# Mutating a nanobody against the HicA toxin

The target is HicA, the toxin of a toxin-antitoxin system from Acidobacteriaceae.

Target sequence: MKVPRSVNGIDFANHLIRRWHFVELRQTGSHIIVRTETPSRRTLSIPAHKPLRSGTFQDLLDDVAHHKGLSREDVLRDL

Starting nanobody, numbered sequentially along the chain: EVQLVESGGGLVQAGGSLRLSCAASGFTIYDVGMTWYRQAPGKEREWVAAIHPIGVTHYADSVKGRFTISRDNSKNTVYLQMNSLKPEDTAVYYCNVPLVLSDGRYGNYWGQGTQVTVSS

The two are predicted to dock like this:
């Protein structure tokens, strides 16, 4: 799986909720706010862009991967 | 309708073992992440163990090496094997799943819990 790809903000947020132990806290018209408790508490603000800008997606992906102790590929599996 | 039903709690002596079960209905567990939490009287609910669909697990520091989270997709059930139990593990144990429903709504579902009491 190639790391750079076009992903909608809402689809990425939903993926994190389904698979990576995030819960949705709130959604504004421009952002989806999600939080995980595992392995420690971390909150992300995901722009609801369709698609996310590549740089924004890469930064969010790196944040999740680093926080969870996972590779980018693991985080993206089945997206 | 989404339901989570925990079972397997009880009274056990320190050093003993229990296996908790969380039977899920209304969704399939194979592609979602699930977490065990616990809550002792007068304390906030805290996460204990988490499992993600590809088998990656996380554990709270207080239970590492003693607790093991697992699942059986054919039974739609998540387990928590608890070994070397301590009085400090006494709590109500809950399983938890955050979901995205088919209509796009978000849900964060909890079971009713199962009591674990560890005597010294």
């Amino acid at each position: 799986m190639k790391v750079p790809r076009s992903v909608n903000g809402i689809d990425f947020a939903n993926h994190l909720i389904r698979r990576w132990h995030f819960v949705e806290l709130r959604q504004t018209g421009s952002h989806i706010i999600v939080r995980t408790e595992t392995p420690s508490r971390r909150t992300l603000s995901i722009p609801a862009h369709k698609p996310l800008r590549s740089g924004t997606f890469q930064d969010l992906l790196d944040d999740v991967a680093h926080h969870k102790g996972l590779s980018r590929e693991d985080v993206l599996r089945d997206l | 309708e989404v339901q989570l039903v925990e079972s397997g709690g009880g009274l056990v002596q320190a050093g003993g073992s229990l296996r908790l079960s969380c039977a899920a209905s209304g969704f399939t567990i194979y592609d979602v992440g699930m977490t065990w939490y616990r809550q002792a009287p007068g304390k906030e609910r805290e996460w204990v163990a988490a499992i993600h669909p590809i088998g990656v697990t996380h554990y709270a520091d207080s239970v590492k090496g003693r607790f093991t989270i697992s699942r059986d997709n054919s039974k739609n059930t998540v387990y928590l094997q608890m070994n070397s139990l301590k009085p400090e593990d006494t709590a109500v144990y809950y399983c938890n799943v955050p979901l995205v429903l088919s209509d796009g709504r978000y849900g964060n579902y909890w079971g009713q819990g199962t009591q674990v009491t560890v005597s010294s």

All structures and effects here are computed, by comparing predicted interfaces, and none is measured.

## Y106R

Y106R, in the binder's CDR3, is expected to help. The tyrosine hydrogen-bonds to target N14 and rests against I17 and E24. Arginine keeps these partners, forms a salt bridge with E24, and reaches further to hydrogen-bond with Q27 and touch I32. A long, positive side chain seems to suit this acidic and polar patch, although binder D31 and H58 lose some contacts. This variant becomes the current lead.

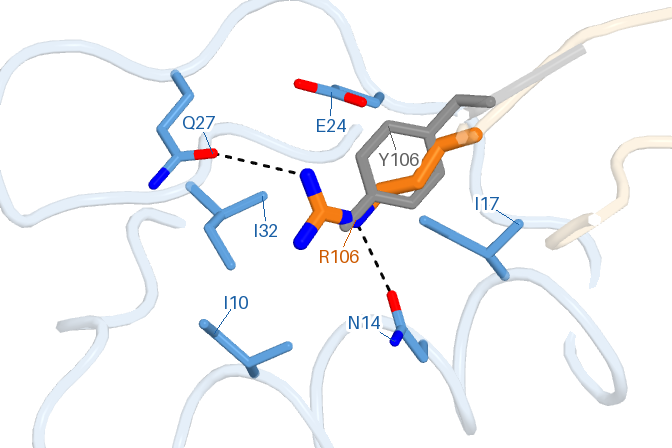
Y106R, with the old side chain in gray, the new one in orange, and target residues including N14, E24 and Q27 in blue. Each close-up shows one of several predicted models, with close polar atoms joined by dashes; the text follows the consensus of the predictions, so the two can differ.

## P53Y

In CDR2, P53Y is expected to hurt. Proline touches only target R19, while tyrosine adds hydrogen bonds to D78 and the R77 backbone. However, binder A50, I54 and V56 each lose a contact, so fitting the ring may cost more than it gains. The mutation is dropped.

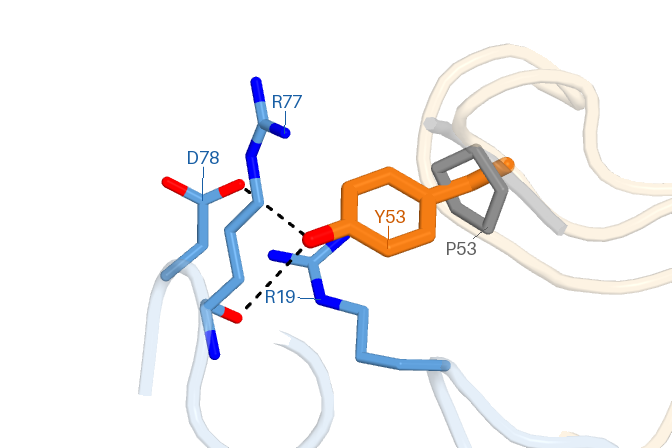
P53Y beside target R19, R77 and D78.

## I51R + I54K

The CDR2 pair I51R + I54K is expected to help. Binder position 51 hydrogen-bonds to target H21 through its backbone with either side chain. At 54, lysine trades isoleucine's contacts with target W20 and D74 for a salt bridge to D78, and binder H58 regains its hold on target P39 and K68. The new charge pair is a plausible cause, but neither mutation is tested alone. Both enter the current lead.

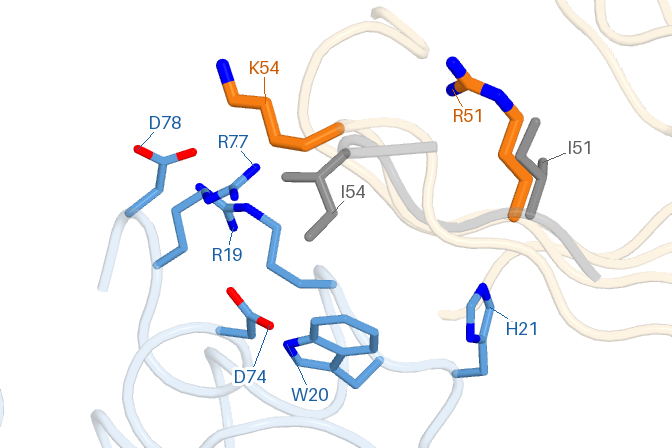
I51R and I54K near target W20, H21, D74 and D78.

## A50M + V100A

A50M + V100A is expected to hurt badly. Methionine in CDR2 touches the same target residues as alanine, H21 and T38, while the shorter side chain at 100 in CDR3 loses target R18. Crowding at one site or lost packing at the other could be responsible. Neither is kept.

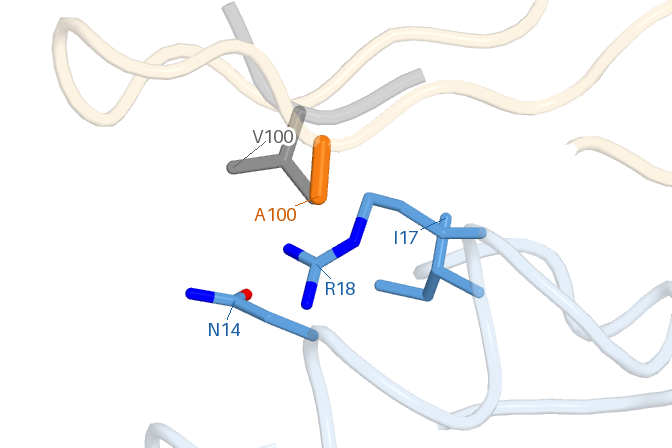
V100A against target N14, I17 and R18.

## R106Y

A large penalty comes with R106Y, which is expected to hurt. The model no longer places the binder reliably, so new contacts cannot be read. Tyrosine lacks the charge to pair with target E24, yet the starting design accommodates it, which suggests that the current lead depends more on arginine, and R106 stays.

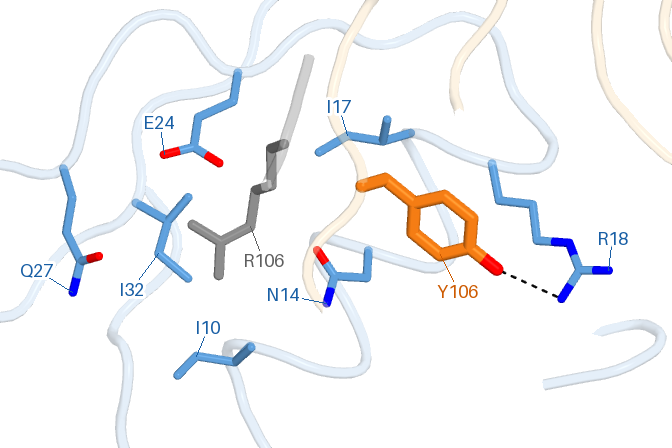
R106Y with target residues including N14, E24 and Q27.

## A50V + R106P

Combining A50V with R106P is expected to hurt severely, and yields no dependable binding geometry. Valine adds bulk where alanine meets target H21 and T38. Proline cannot supply arginine's salt bridge or hydrogen bonds, and it constrains the CDR3 backbone. Either could contribute, and both are discarded.

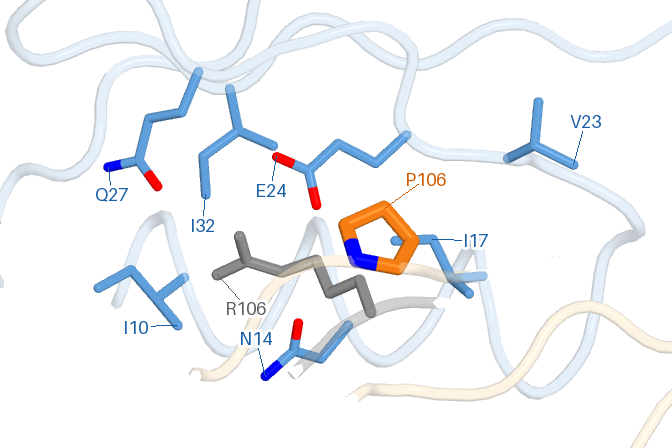
R106P, with the variant laid onto the earlier design's pose, near target N14, E24 and Q27.

## R51I + H52F + R106F

R51I + H52F + R106F is expected to hurt greatly. The complex is too uncertain to assign contacts. Phenylalanine removes the polar ring atoms of binder H52, which lies against target R19 and W20, and the charge that binder R106 offers target E24. The latter loss is a likely contributor, though it is not isolated here. The current lead stands.

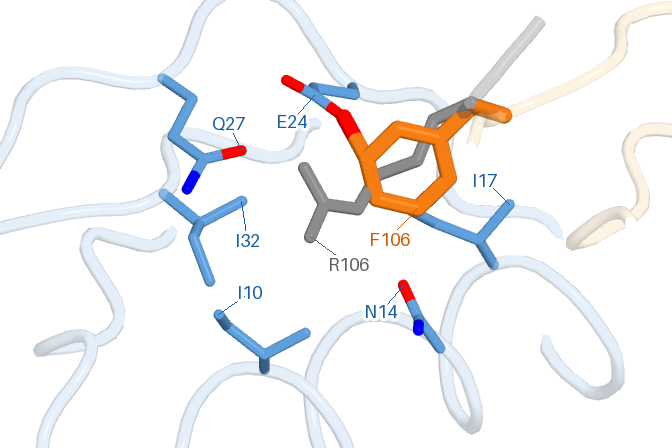
R106F near target N14, I17, E24 and Q27.

## H52Y

H52Y is expected to make little difference. Histidine lies against target R19 and W20, whereas tyrosine contacts W20 and H21 and hydrogen-bonds to T38 and K68. Binder T35 also gains a hydrogen bond to target H21, but binder A50 and R51 lose their contacts with that residue. Gains and losses appear to cancel, and H52 stays.

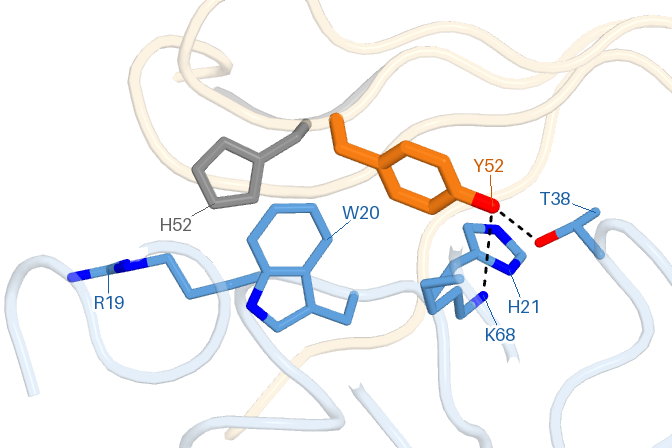
H52Y among target R19, W20, H21, T38 and K68.

## K54N + R106P

Together, K54N and R106P are expected to hurt substantially. They remove the positive charges paired with target D78 and E24, respectively, and no trustworthy arrangement of the complex emerges. Since every replacement of binder R106 fares poorly, this says little about asparagine at 54. Both are rejected.

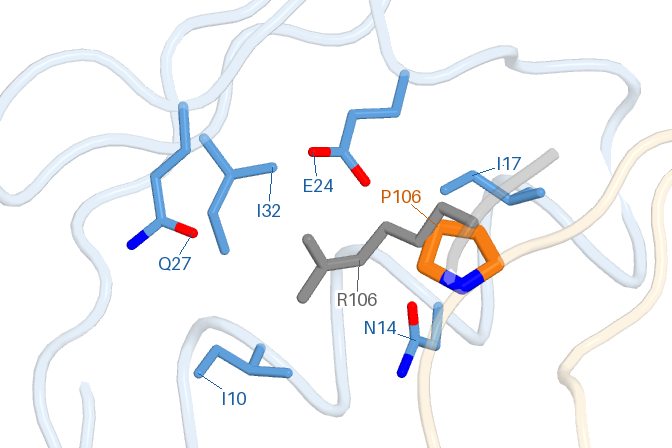
R106P beside target I17, E24, Q27 and I32.

## A50S + R51I

A50S + R51I is expected to hurt considerably. Serine keeps target H21 but loses T38, and position 51 gives up its backbone hydrogen bond, only grazing H21. Binder framework residue W47 also loses its contacts with target E37. A polar group at 50 may unsettle this packing, but the two effects cannot be separated. The current lead is unchanged.

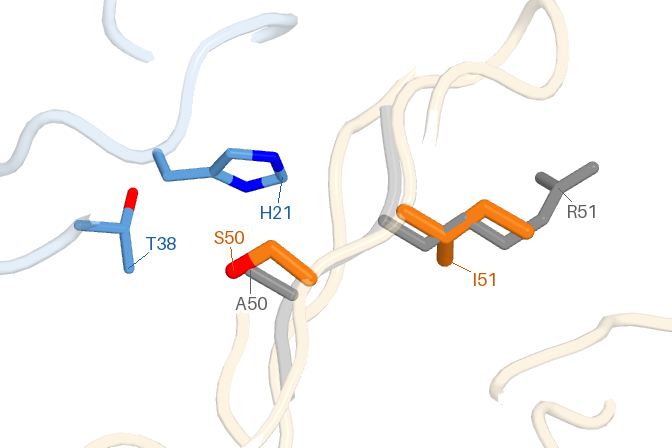
A50S and R51I beside target H21 and T38.

## P53Y

With R51 and K54 now in the binder, P53Y is expected to hurt markedly. Tyrosine retains proline's contact with target R19, lies against D78, and hydrogen-bonds to D78 and the R77 backbone. These added contacts do not explain the decline. The current lead keeps proline.

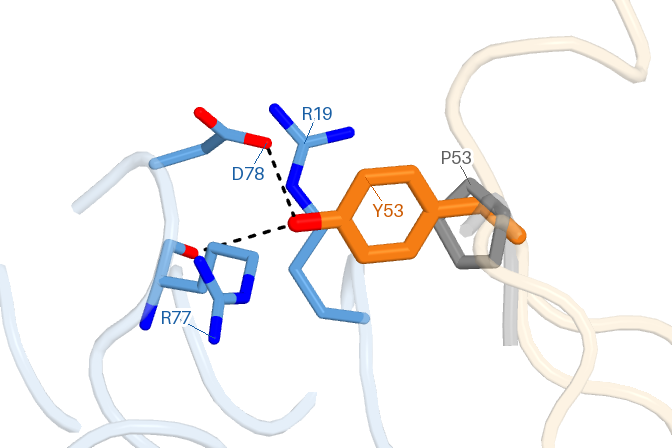
P53Y with target R19, R77 and D78.

## R51I + H52Y + P53Y

R51I + H52Y + P53Y is expected to help. Binder Y52 leaves target R19 to lie against W20, H21 and K68, hydrogen-bonding to T38 and K68. Binder Y53 extends beyond proline's lone R19 contact to W20, R77 and D78, with a hydrogen bond to D78 and a backbone-to-backbone bond with R19. Binder T35 gains a hydrogen bond to target H21, while position 51 loses its steady contact and binder K54 its salt bridge.

Neither tyrosine helps alone, so the benefit seems to arise from the combination, perhaps because CDR2 settles differently. All three mutations pass into the current lead.

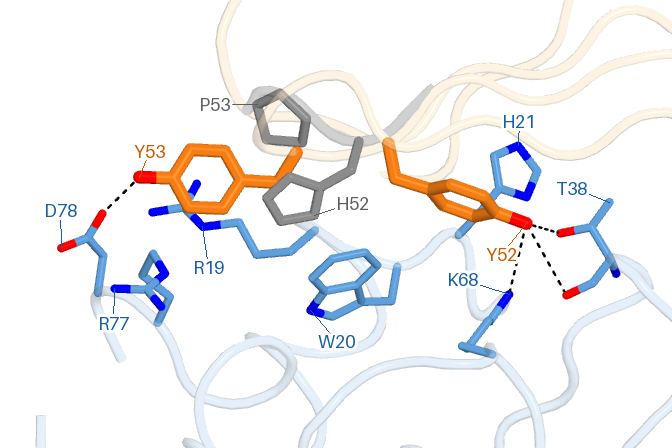
H52Y and P53Y against target R19, W20, H21, T38, K68, R77 and D78.

## Y52F + Y53P

Y52F + Y53P is expected to hurt. Phenylalanine still touches target W20 and H21 but, lacking the hydroxyl, makes no hydrogen bonds to T38 or K68. Proline touches R19 and W20 but loses R77, D78 and the backbone bond to R19. Binder H58 picks up target T38, apparently too little to compensate. Both tyrosines stay.

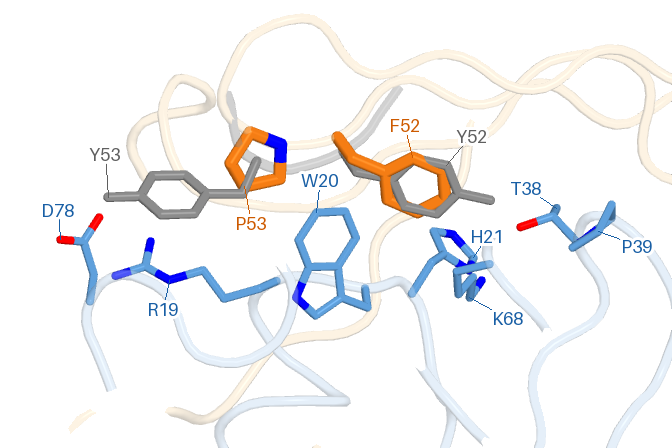
Y52F and Y53P near target R19, W20, T38, K68 and D78.

## H58M + L99G + V100L

The triple mutation H58M + L99G + V100L is expected to hurt a great deal. In CDR2, methionine keeps target P39 and K68 and adds T38, but lacks histidine's hydrogen bond to the K68 backbone. In CDR3, position 99 only brushes target I17 before and after, though glycine may loosen the loop, and leucine at 100 loses I17. The penalty cannot be assigned to one change, and none is kept.

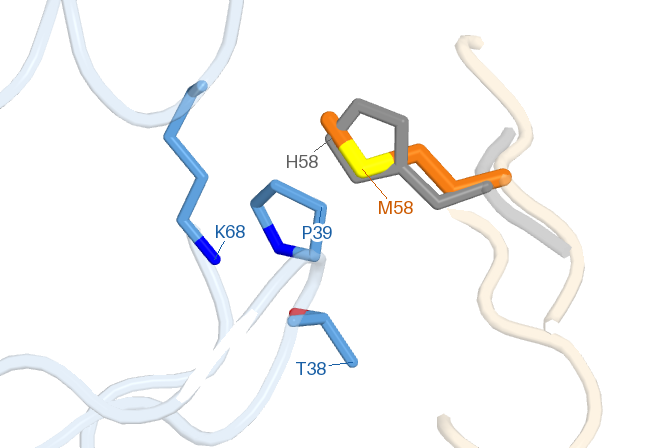
H58M beside target T38, P39 and K68.

## G33Y + T35S

In CDR1, G33Y + T35S is expected to hurt sharply. Glycine's backbone hydrogen-bonds to that of target R18. Tyrosine instead presses against R19, W20 and H21, and serine loses threonine's hydrogen bond and packing with H21. The binder shifts, and its D31 loses target R19, salt bridge included. A large ring probably prevents close backbone approach, although serine may share the blame. Both are dropped.

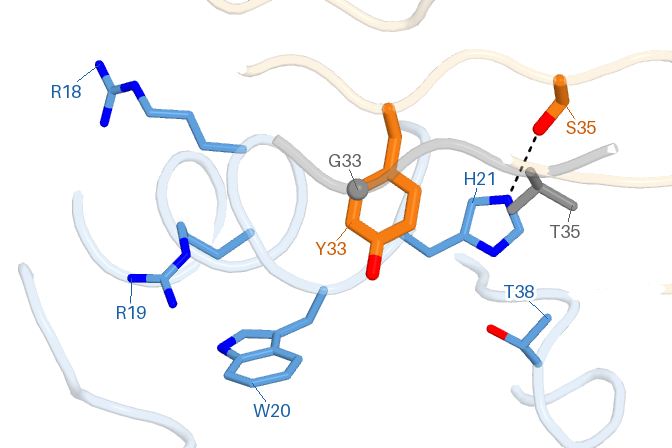
G33Y and T35S near target R18, R19, W20 and H21.

## Y52F + V56I

Y52F + V56I is expected to hurt heavily. Phenylalanine again forfeits the hydrogen bonds to target T38 and K68. Isoleucine touches target W20 and L70 just as valine does, and binder A50 loses target T38. The missing hydroxyl is a reasonable suspect, but extra bulk at 56 may also matter. The current lead is retained.

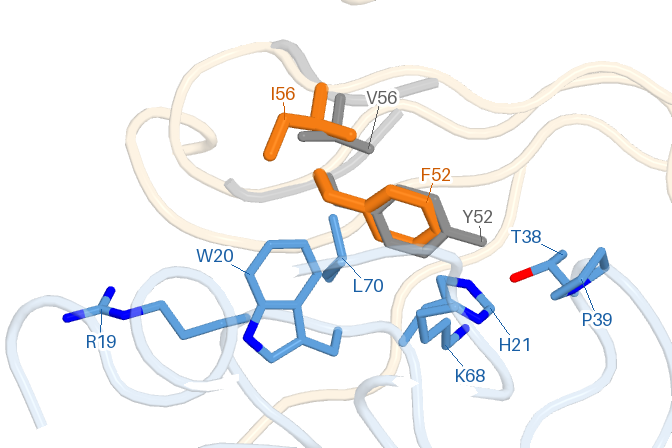
Y52F and V56I near target W20, H21, T38, K68 and L70.

## The resulting design

The best design carries H52Y + P53Y + I54K + Y106R, with position 51 back to isoleucine. Its interface is modelled with confidence and is predicted to be far better than the starting one.

Final sequence: EVQLVESGGGLVQAGGSLRLSCAASGFTIYDVGMTWYRQAPGKEREWVAAIYYKGVTHYADSVKGRFTISRDNSKNTVYLQMNSLKPEDTAVYYCNVPLVLSDGRRGNYWGQGTQVTVSS

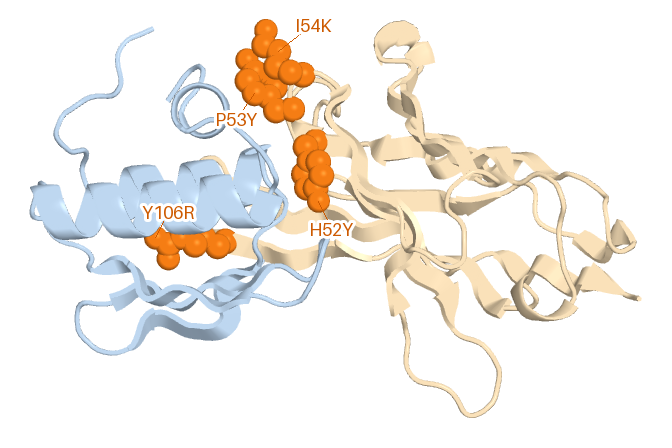
The final complex, with the target in pale blue, the binder in pale orange, and side chains that differ from the start as orange spheres.

## What this target wants from a binder

The predictions most clearly favor arginine at binder 106, pairing with target E24 and hydrogen-bonding to N14 and Q27. They also favor tyrosines at 52 and 53, introduced together with I51, whose rings lie along target R19 to H21 and whose hydroxyls can reach T38, K68 and D78. Lysine at 54 is retained, but ends up against target R77 without its salt bridge.

Around these, the favored binder has acidic D31 facing target R18 and R19, glycine at 33 for backbone pairing, and T35 hydrogen-bonding to target H21. Binder W47 and H58 cover target E37 to P39 and K68, while compact nonpolar A50, V56 and V100 supply packing. Evidence for these positions comes from contacts and combined mutations, so it is less direct.

The predictions argue against replacing R106, adding Y53 alone, or removing the hydroxyl at 52, and more tentatively against bulk at 33 or 50 and resizing V100. Extra contacts alone do not ensure a better predicted interface, and neighboring CDR2 mutations are best judged together.